Engineer: The target is a STAS/SEC14 domain-containing protein from Cytophagales.

Target sequence, possibly a single domain: MPIPIVESQYTSMYYDEEKKLFEQFWYAESKLMTEEDYKQVHLSWVKKLIKHRYNIRRALLDNLHNFFEMSSELQQWHDQHIHQLVVQNLPDGLNLKVAIVASEDFLTQIGIEHTFLKNQQLNSNTYYFTDIREARDWIMKQQV

Starting minibinder: RRRRRRRRELEAEMKRLHREYMRQRIRIEEEARREGGAEAEAEAEREIDQLRDESGEIGLAIEERLR

Structure prediction before any mutation:
Amino acid sequence: MPIPIVESQYTSMYYDEEKKLFEQFWYAESKLMTEEDYKQVHLSWVKKLIKHRYNIRRALLDNLHNFFEMSSELQQWHDQHIHQLVVQNLPDGLNLKVAIVASEDFLTQIGIEHTFLKNQQLNSNTYYFTDIREARDWIMKQQV
Amino acid sequence: RRRRRRRRELEAEMKRLHREYMRQRIRIEEEARREGGAEAEAEAEREIDQLRDESGEIGLAIEERLR
């Protein structure tokens, strides 16, 4: 049974210990999100990762309704403050498998891709989908 | 009314760009998986990088006109 890590009007994050699965879902209200809101939500999740030492081996990131366009500075910030800490604080962060459902918004999707490209190890384990069922099927088949 | 029509047309063009980008990205990834191997994957990444750069430039131009 997934437990909530962070819940907000913009995006919510869950952890399923049995599946070793981190889930993030984005909502249309993300269009109204500020960069400070973005930072606070993601820092909150990383703080809990460090405190609770979640054994995450799989990530499903549903960006279908992610309408928040990231500046290049915020993309850099995300890599430096979120991706690096996540990789450093997972049991085998070099082997984290990531499935991303692409955003319906083109420029948002491009920003997501650029953010992941900043981390070669994470990017090499990241795969993109246009359908959440395909993404979930793929991520659950990954050997961790 | 003419501004609203132009805006809708630009928004539709952005959606077509996005759909074509994702279609081509997925096609490139699938072809690389069929061929297999590290060289096929590296070539696919280079093709996707180029596709992303070209499509992104077009998307930014459309966004500028929407302002």

All structures and binding effects here are predicted by computer, not measured in a laboratory.

The first mutant is M14F/R33L, in the binder's first helix, where M14 rests on target F106 and R33 on target Y127. How does it fare?

Analyst: It is predicted to destabilize the complex severely, leaving no reliable pose. The rigid phenylalanine may crowd F106, though either mutation could be responsible. The starting design remains the incumbent.

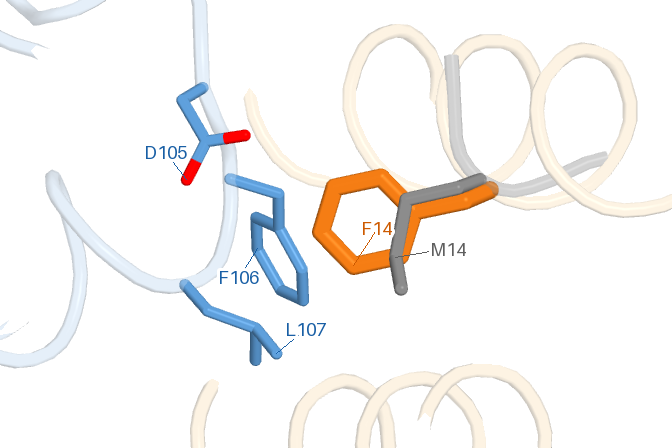
M14F beside target D105, F106 and L107, with the old side chain gray, the new one orange and target residues blue. Throughout, dashed lines are the polar contacts of just the one model drawn; the description keeps to bonds found in a majority of the models.

Engineer: What about E29N/E63P? E29 grazes target Y127 and Y128. E63, in the second helix, leans on target L107 near the like-charged E69.

Analyst: This is expected to reduce affinity sharply, and the binder's placement becomes uncertain. Proline lacks a backbone amide hydrogen and may disrupt the helix.

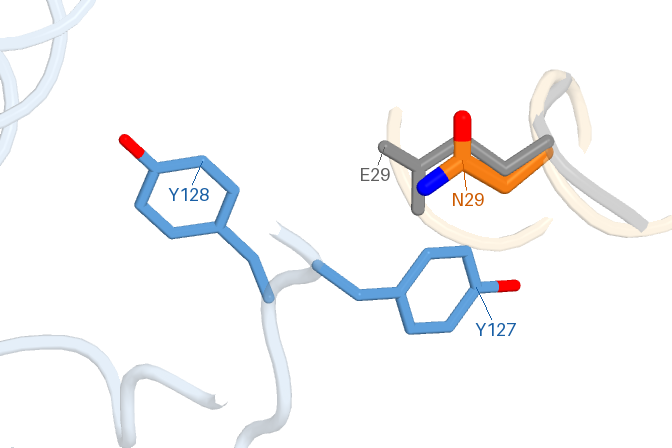
E29N near target Y127 and Y128.

Engineer: In H18K/R25A, H18 hydrogen-bonds to the target's S103 backbone and touches E104 and F106. R25 forms a salt bridge with target E113 and lies against Y128.

Analyst: The pair is predicted to destabilize the complex greatly, with no dependable pose. Alanine cannot make that salt bridge, a plausible cost.

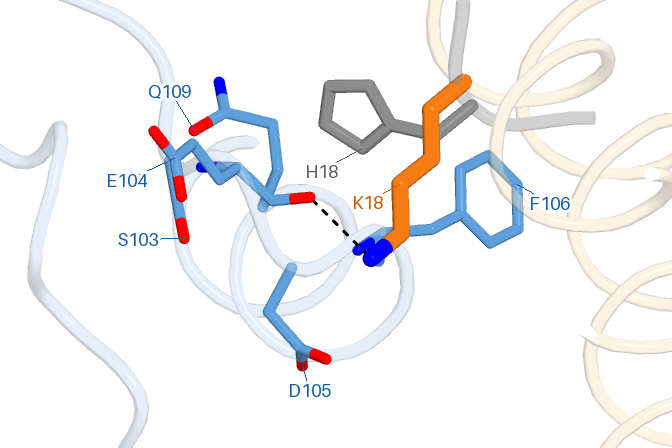
H18K with target S103, E104, F106 and Q109.

Engineer: And Y21H/R52K? Y21 covers target F106, I110 and E113, hydrogen-bonding to the last. R52, on the second helix, touches I110 and pairs with E113's charge.

Analyst: Expect it to reduce affinity heavily; no clear binding mode emerges. Both replacements are shorter and may struggle to reach E113.

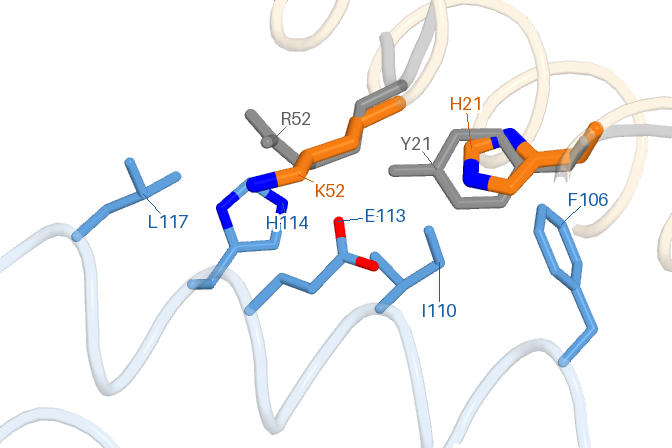
Y21H/R52K with target F106, I110 and E113.

Engineer: Y21L/G56R replaces that same tyrosine, along with a second-helix glycine that just brushes target F106.

Analyst: A large predicted destabilization follows, and the pose is unresolved. Leucine gives up both ring and hydroxyl, while arginine may fit poorly beside hydrophobic target residues.

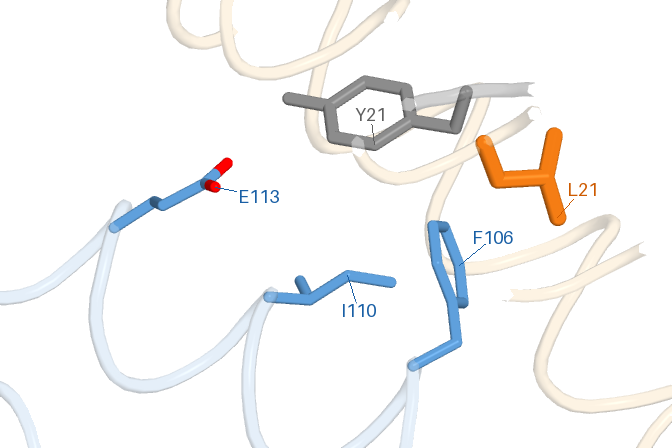
Y21L beside target F106, I110 and E113.

Engineer: How about L17W/M22H? L17 sits against target F106, and M22 against the target's loop residues A102 and T130.

Analyst: This mutant is expected to reduce affinity steeply and has no trustworthy pose. Rigid rings may not fit where aliphatic chains did.

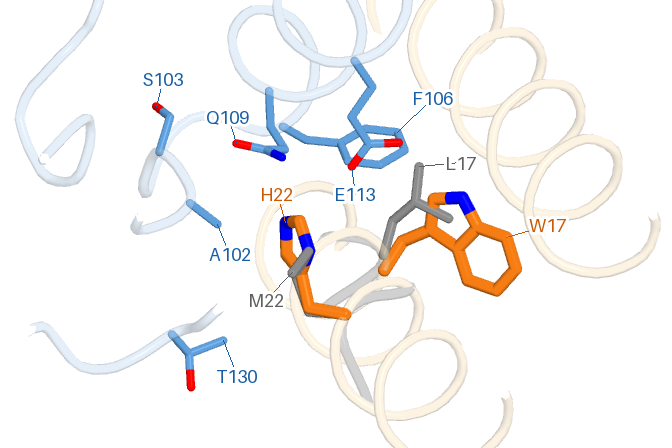
L17W/M22H with target A102, F106 and T130.

Engineer: M22I/E45D changes that methionine plus a second-helix glutamate that skims target L117 and N123.

Analyst: It is predicted to destabilize the complex strongly. Yet I22 keeps A102 and T130 and adds target Q109, while D45 has no steady partner. The contacts don't explain so large a loss, though both replacements generally suit helices less well.

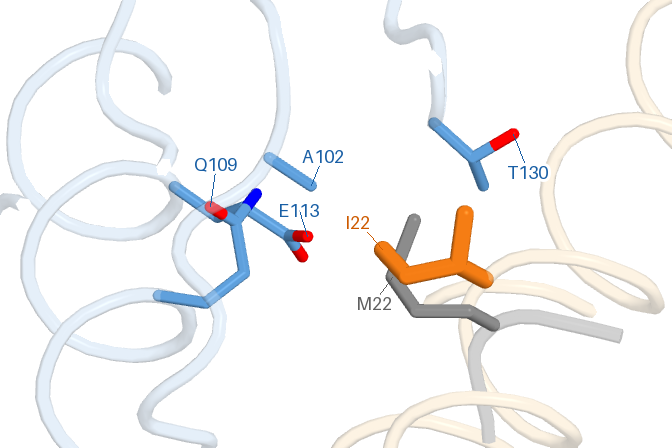
M22I among target A102, Q109 and T130.

Engineer: L17Y/E45S again replaces the leucine on target F106 and the glutamate near target L117 and N123.

Analyst: The expected reduction in affinity is large, with no convincing pose. As with tryptophan, position 17 may lack room for a ring.

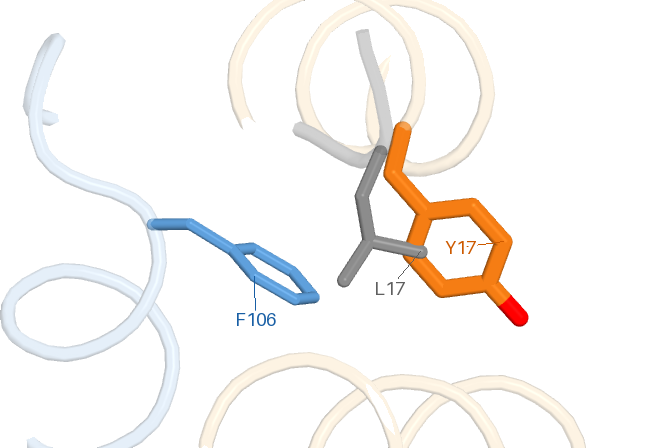
L17Y next to target F106.

Engineer: Consider M22S/R25S, at the residues touching target A102 and T130, and E113 and Y128, respectively.

Analyst: Together they are predicted to destabilize the complex badly, and the binder finds no definite position. Serines are probably too short to preserve the packing and cannot supply the salt bridge.

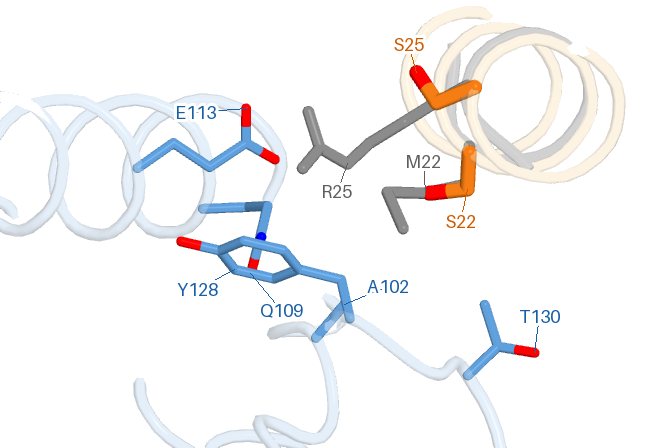
M22S/R25S with target A102, E113, Y128 and T130.

Engineer: What does L17N/R33Q do at the contacts with target F106 and Y127?

Analyst: It is expected to reduce affinity drastically, without a credible pose. A polar asparagine is probably a poor partner for F106, although Q33 may contribute.

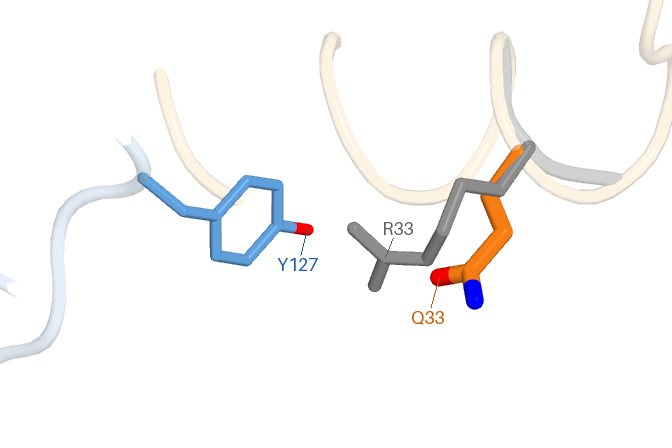
R33Q beside target Y127.

Engineer: E45I/G59S alters two marginal second-helix contacts: E45 with target L117 and N123, and G59 with target F106 and L107.

Analyst: This is predicted to destabilize the complex. I45 makes no lasting contact. S59 meets F106 and binder M22 gains target Q109, but binder M14 and L17 lose F106, and binder E63 loses L107. The added side chain at 59 may nudge the helices out of position.

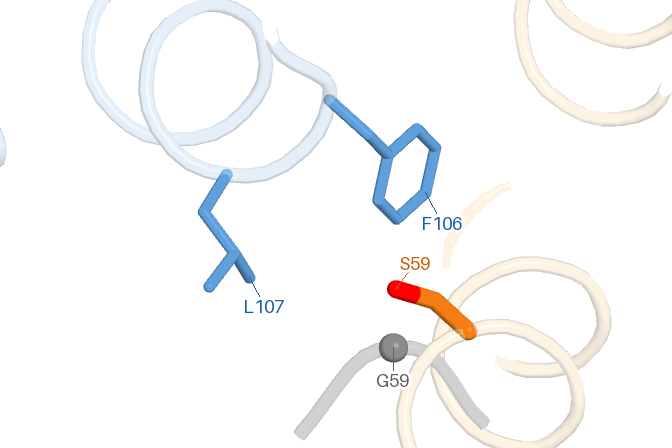
G59S near target F106 and L107.

Engineer: And Y21F/M22Q? The tyrosine lies on target F106 and I110 and bonds to E113; the methionine touches target A102 and T130.

Analyst: Affinity is expected to fall greatly, and no pose is dependable. Losing the hydroxyl and making position 22 polar could each hurt.

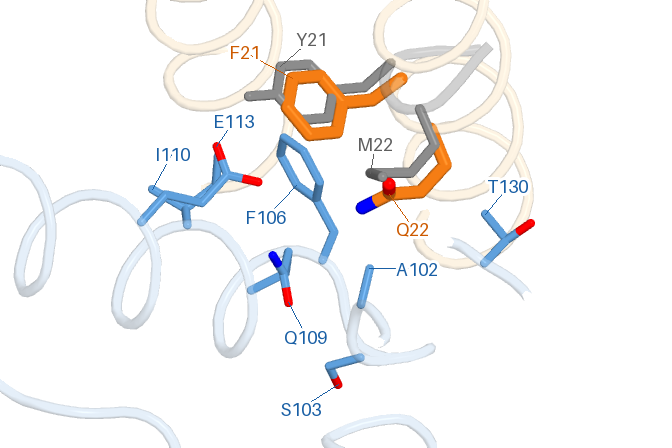
Y21F/M22Q with target A102, F106, I110, E113 and T130.

Engineer: E29A/R33F changes the residues facing the target strand, where E29 grazes Y127 and Y128 and R33 rests on Y127.

Analyst: It is predicted to destabilize the complex severely, leaving the placement in doubt. Position 33 may need a long, flexible chain. The starting design is still the incumbent.

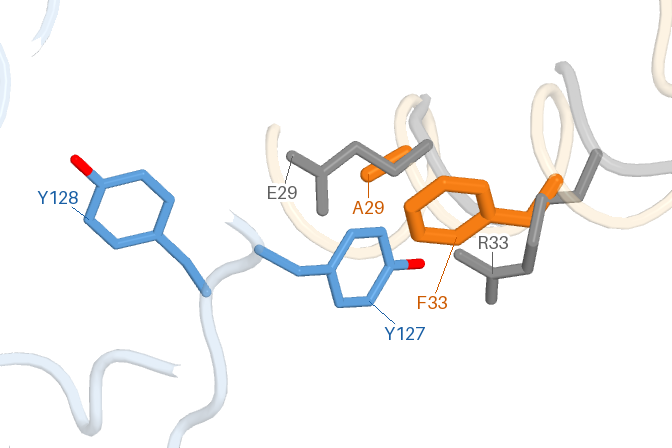
E29A/R33F beside target Y127 and Y128.

Engineer: What of H18N/R33M? H18 bonds to the target's S103 backbone and touches E104 and F106, while R33 lies on target Y127.

Analyst: This is expected to enhance affinity, and it becomes the incumbent. N18 hydrogen-bonds to the backbone of both S103 and E104 and still touches F106. M33 keeps Y127, and binder M22 gains target Q109. A compact amide may suit the loop, and flexible methionine the ring, but their contributions cannot be separated.

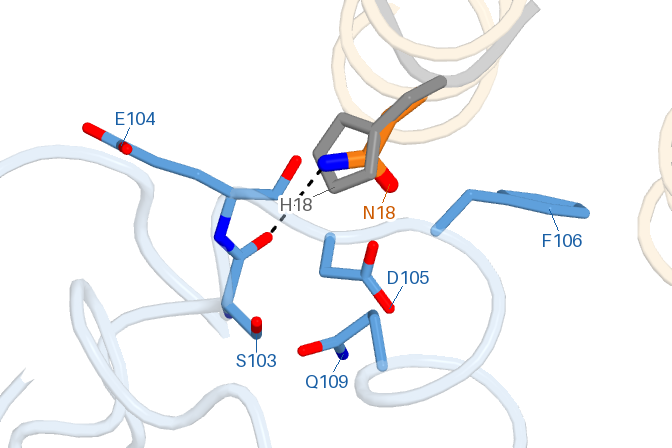
H18N with target S103, E104 and F106.

Engineer: On that background comes G56L/E63R. G56 hardly reaches target F106, and E63 touches target L107 close to E69.

Analyst: The complex is predicted to be stabilized, so both mutations carry forward. L56 packs against target I110, and R63 forms a salt bridge with E69 while retaining L107. Added hydrophobic contact and attraction in place of repulsion could both help.

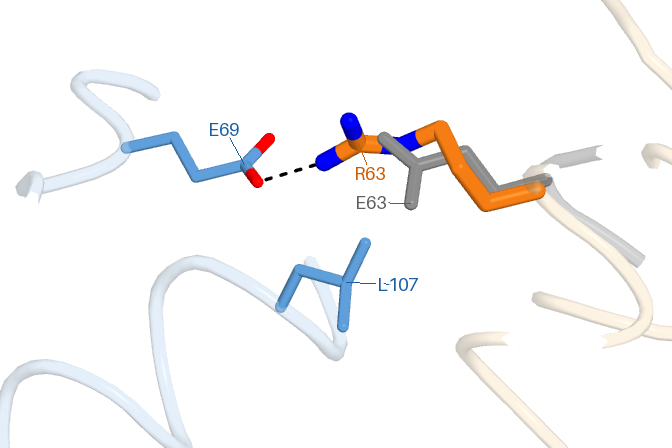
E63R with target E69 and L107.

Engineer: Then E13Q/E29Q, in the first helix. E13 has no steady target partner, and E29 only skims target Y127 and Y128.

Analyst: Expect it to enhance affinity; it is the new incumbent. Q29 lies against Y127 and hydrogen-bonds to the Y128 backbone, and binder E41 gains a hydrogen bond to Y127. Unlike glutamate, glutamine can donate a hydrogen bond, which may suit this strand. Q13 still makes no steady contact, though an indirect effect is possible.

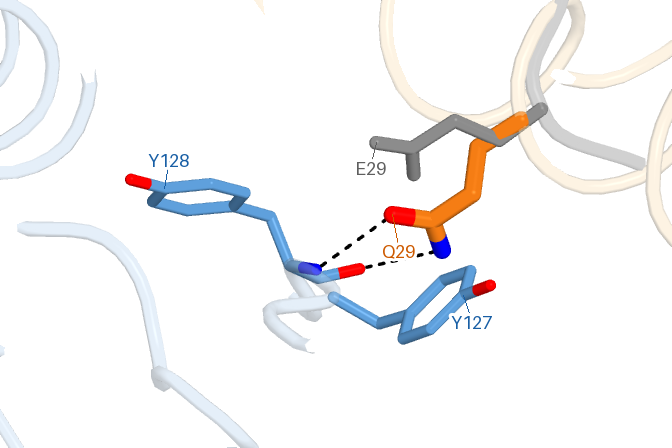
E29Q beside target Y127 and Y128.

Engineer: How does N18R/R52H compare? N18 bonds to the target's S103 and E104 backbone and touches F106. R52 touches target I110 and forms a salt bridge with E113.

Analyst: It is expected to reduce affinity, so the incumbent stays. R18 bonds to the backbone of target A102 and S103 and touches E104 and F106. H52 keeps I110 but offers E113 only a hydrogen bond. Binder M22, R25 and I26 lose packing against target Q109, E113 and T130, respectively. The lost salt bridge may matter, or the long arginine may shift the first helix.

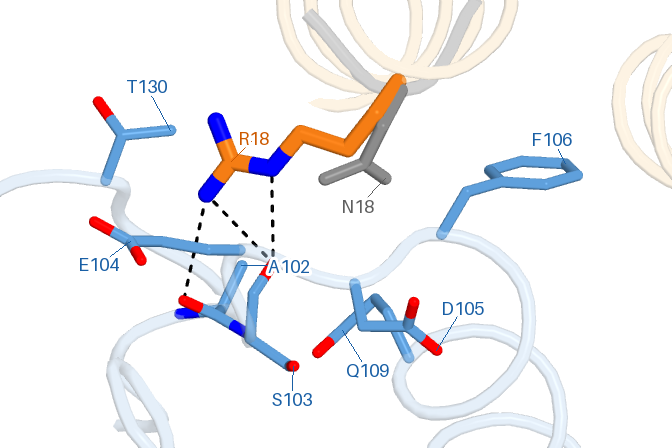
N18R with target A102, S103, E104 and F106.

Engineer: And Y21W/L56E? Y21 covers target F106 and I110 and bonds to E113, while L56 sits on I110.

Analyst: This mutant is predicted to destabilize the complex relative to the incumbent. W21 keeps the packing but loses the hydrogen bond. E56 still touches I110 and bonds to target H114, but places a charge beside a hydrophobic side chain. Either could explain the loss.

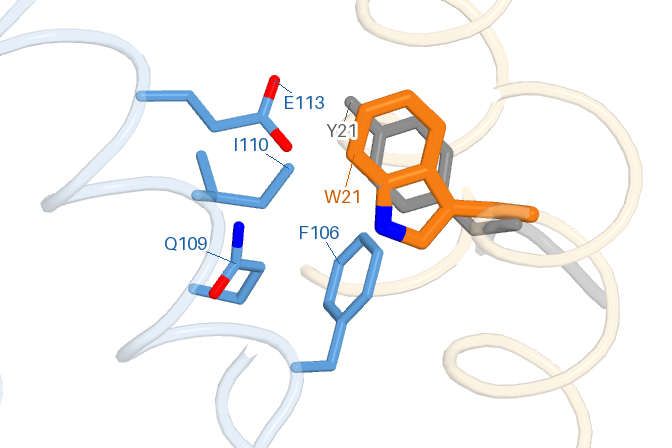
Y21W with target F106, I110 and E113.

Engineer: Which design is best overall?

Analyst: The incumbent, E13Q/H18N/E29Q/R33M/G56L/E63R. It has a confidently modelled interface and is expected to enhance affinity greatly over the start.

Its sequence is: RRRRRRRRELEAQMKRLNREYMRQRIRIQEEAMREGGAEAEAEAEREIDQLRDESLEIGLAIRERLR

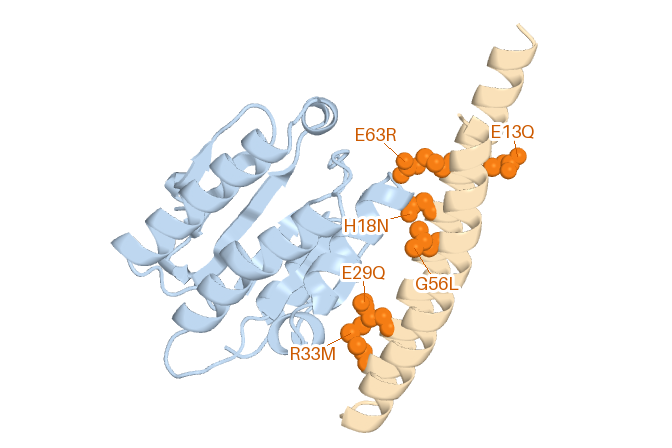
The final complex, with the target pale blue, the binder pale orange and side chains that differ from the start as orange spheres.

Engineer: What does this target want from a binder?

Analyst: The predictions favor hydrophobic cover over the target helix bearing F106, L107 and I110. Binder M14, L17, Y21 and S55 surround F106, and L56 meets I110. They also favor positive partners for the target's acids: R25 and R52 for E113, which Y21's hydroxyl also bonds, and R63 for E69.

Amides appear to suit the exposed target backbone, with binder N18 at S103 and E104, and Q29 at Y128. Binder M22 and I26 pack around target T130, while M33 and E41 engage target Y127.

The predictions disfavor mutants that replace L17, Y21 or M22, shorten R25 or R52, put a charge at 56 or introduce proline at 63. Because mutations always came in pairs, these preferences remain inferences about the individual positions.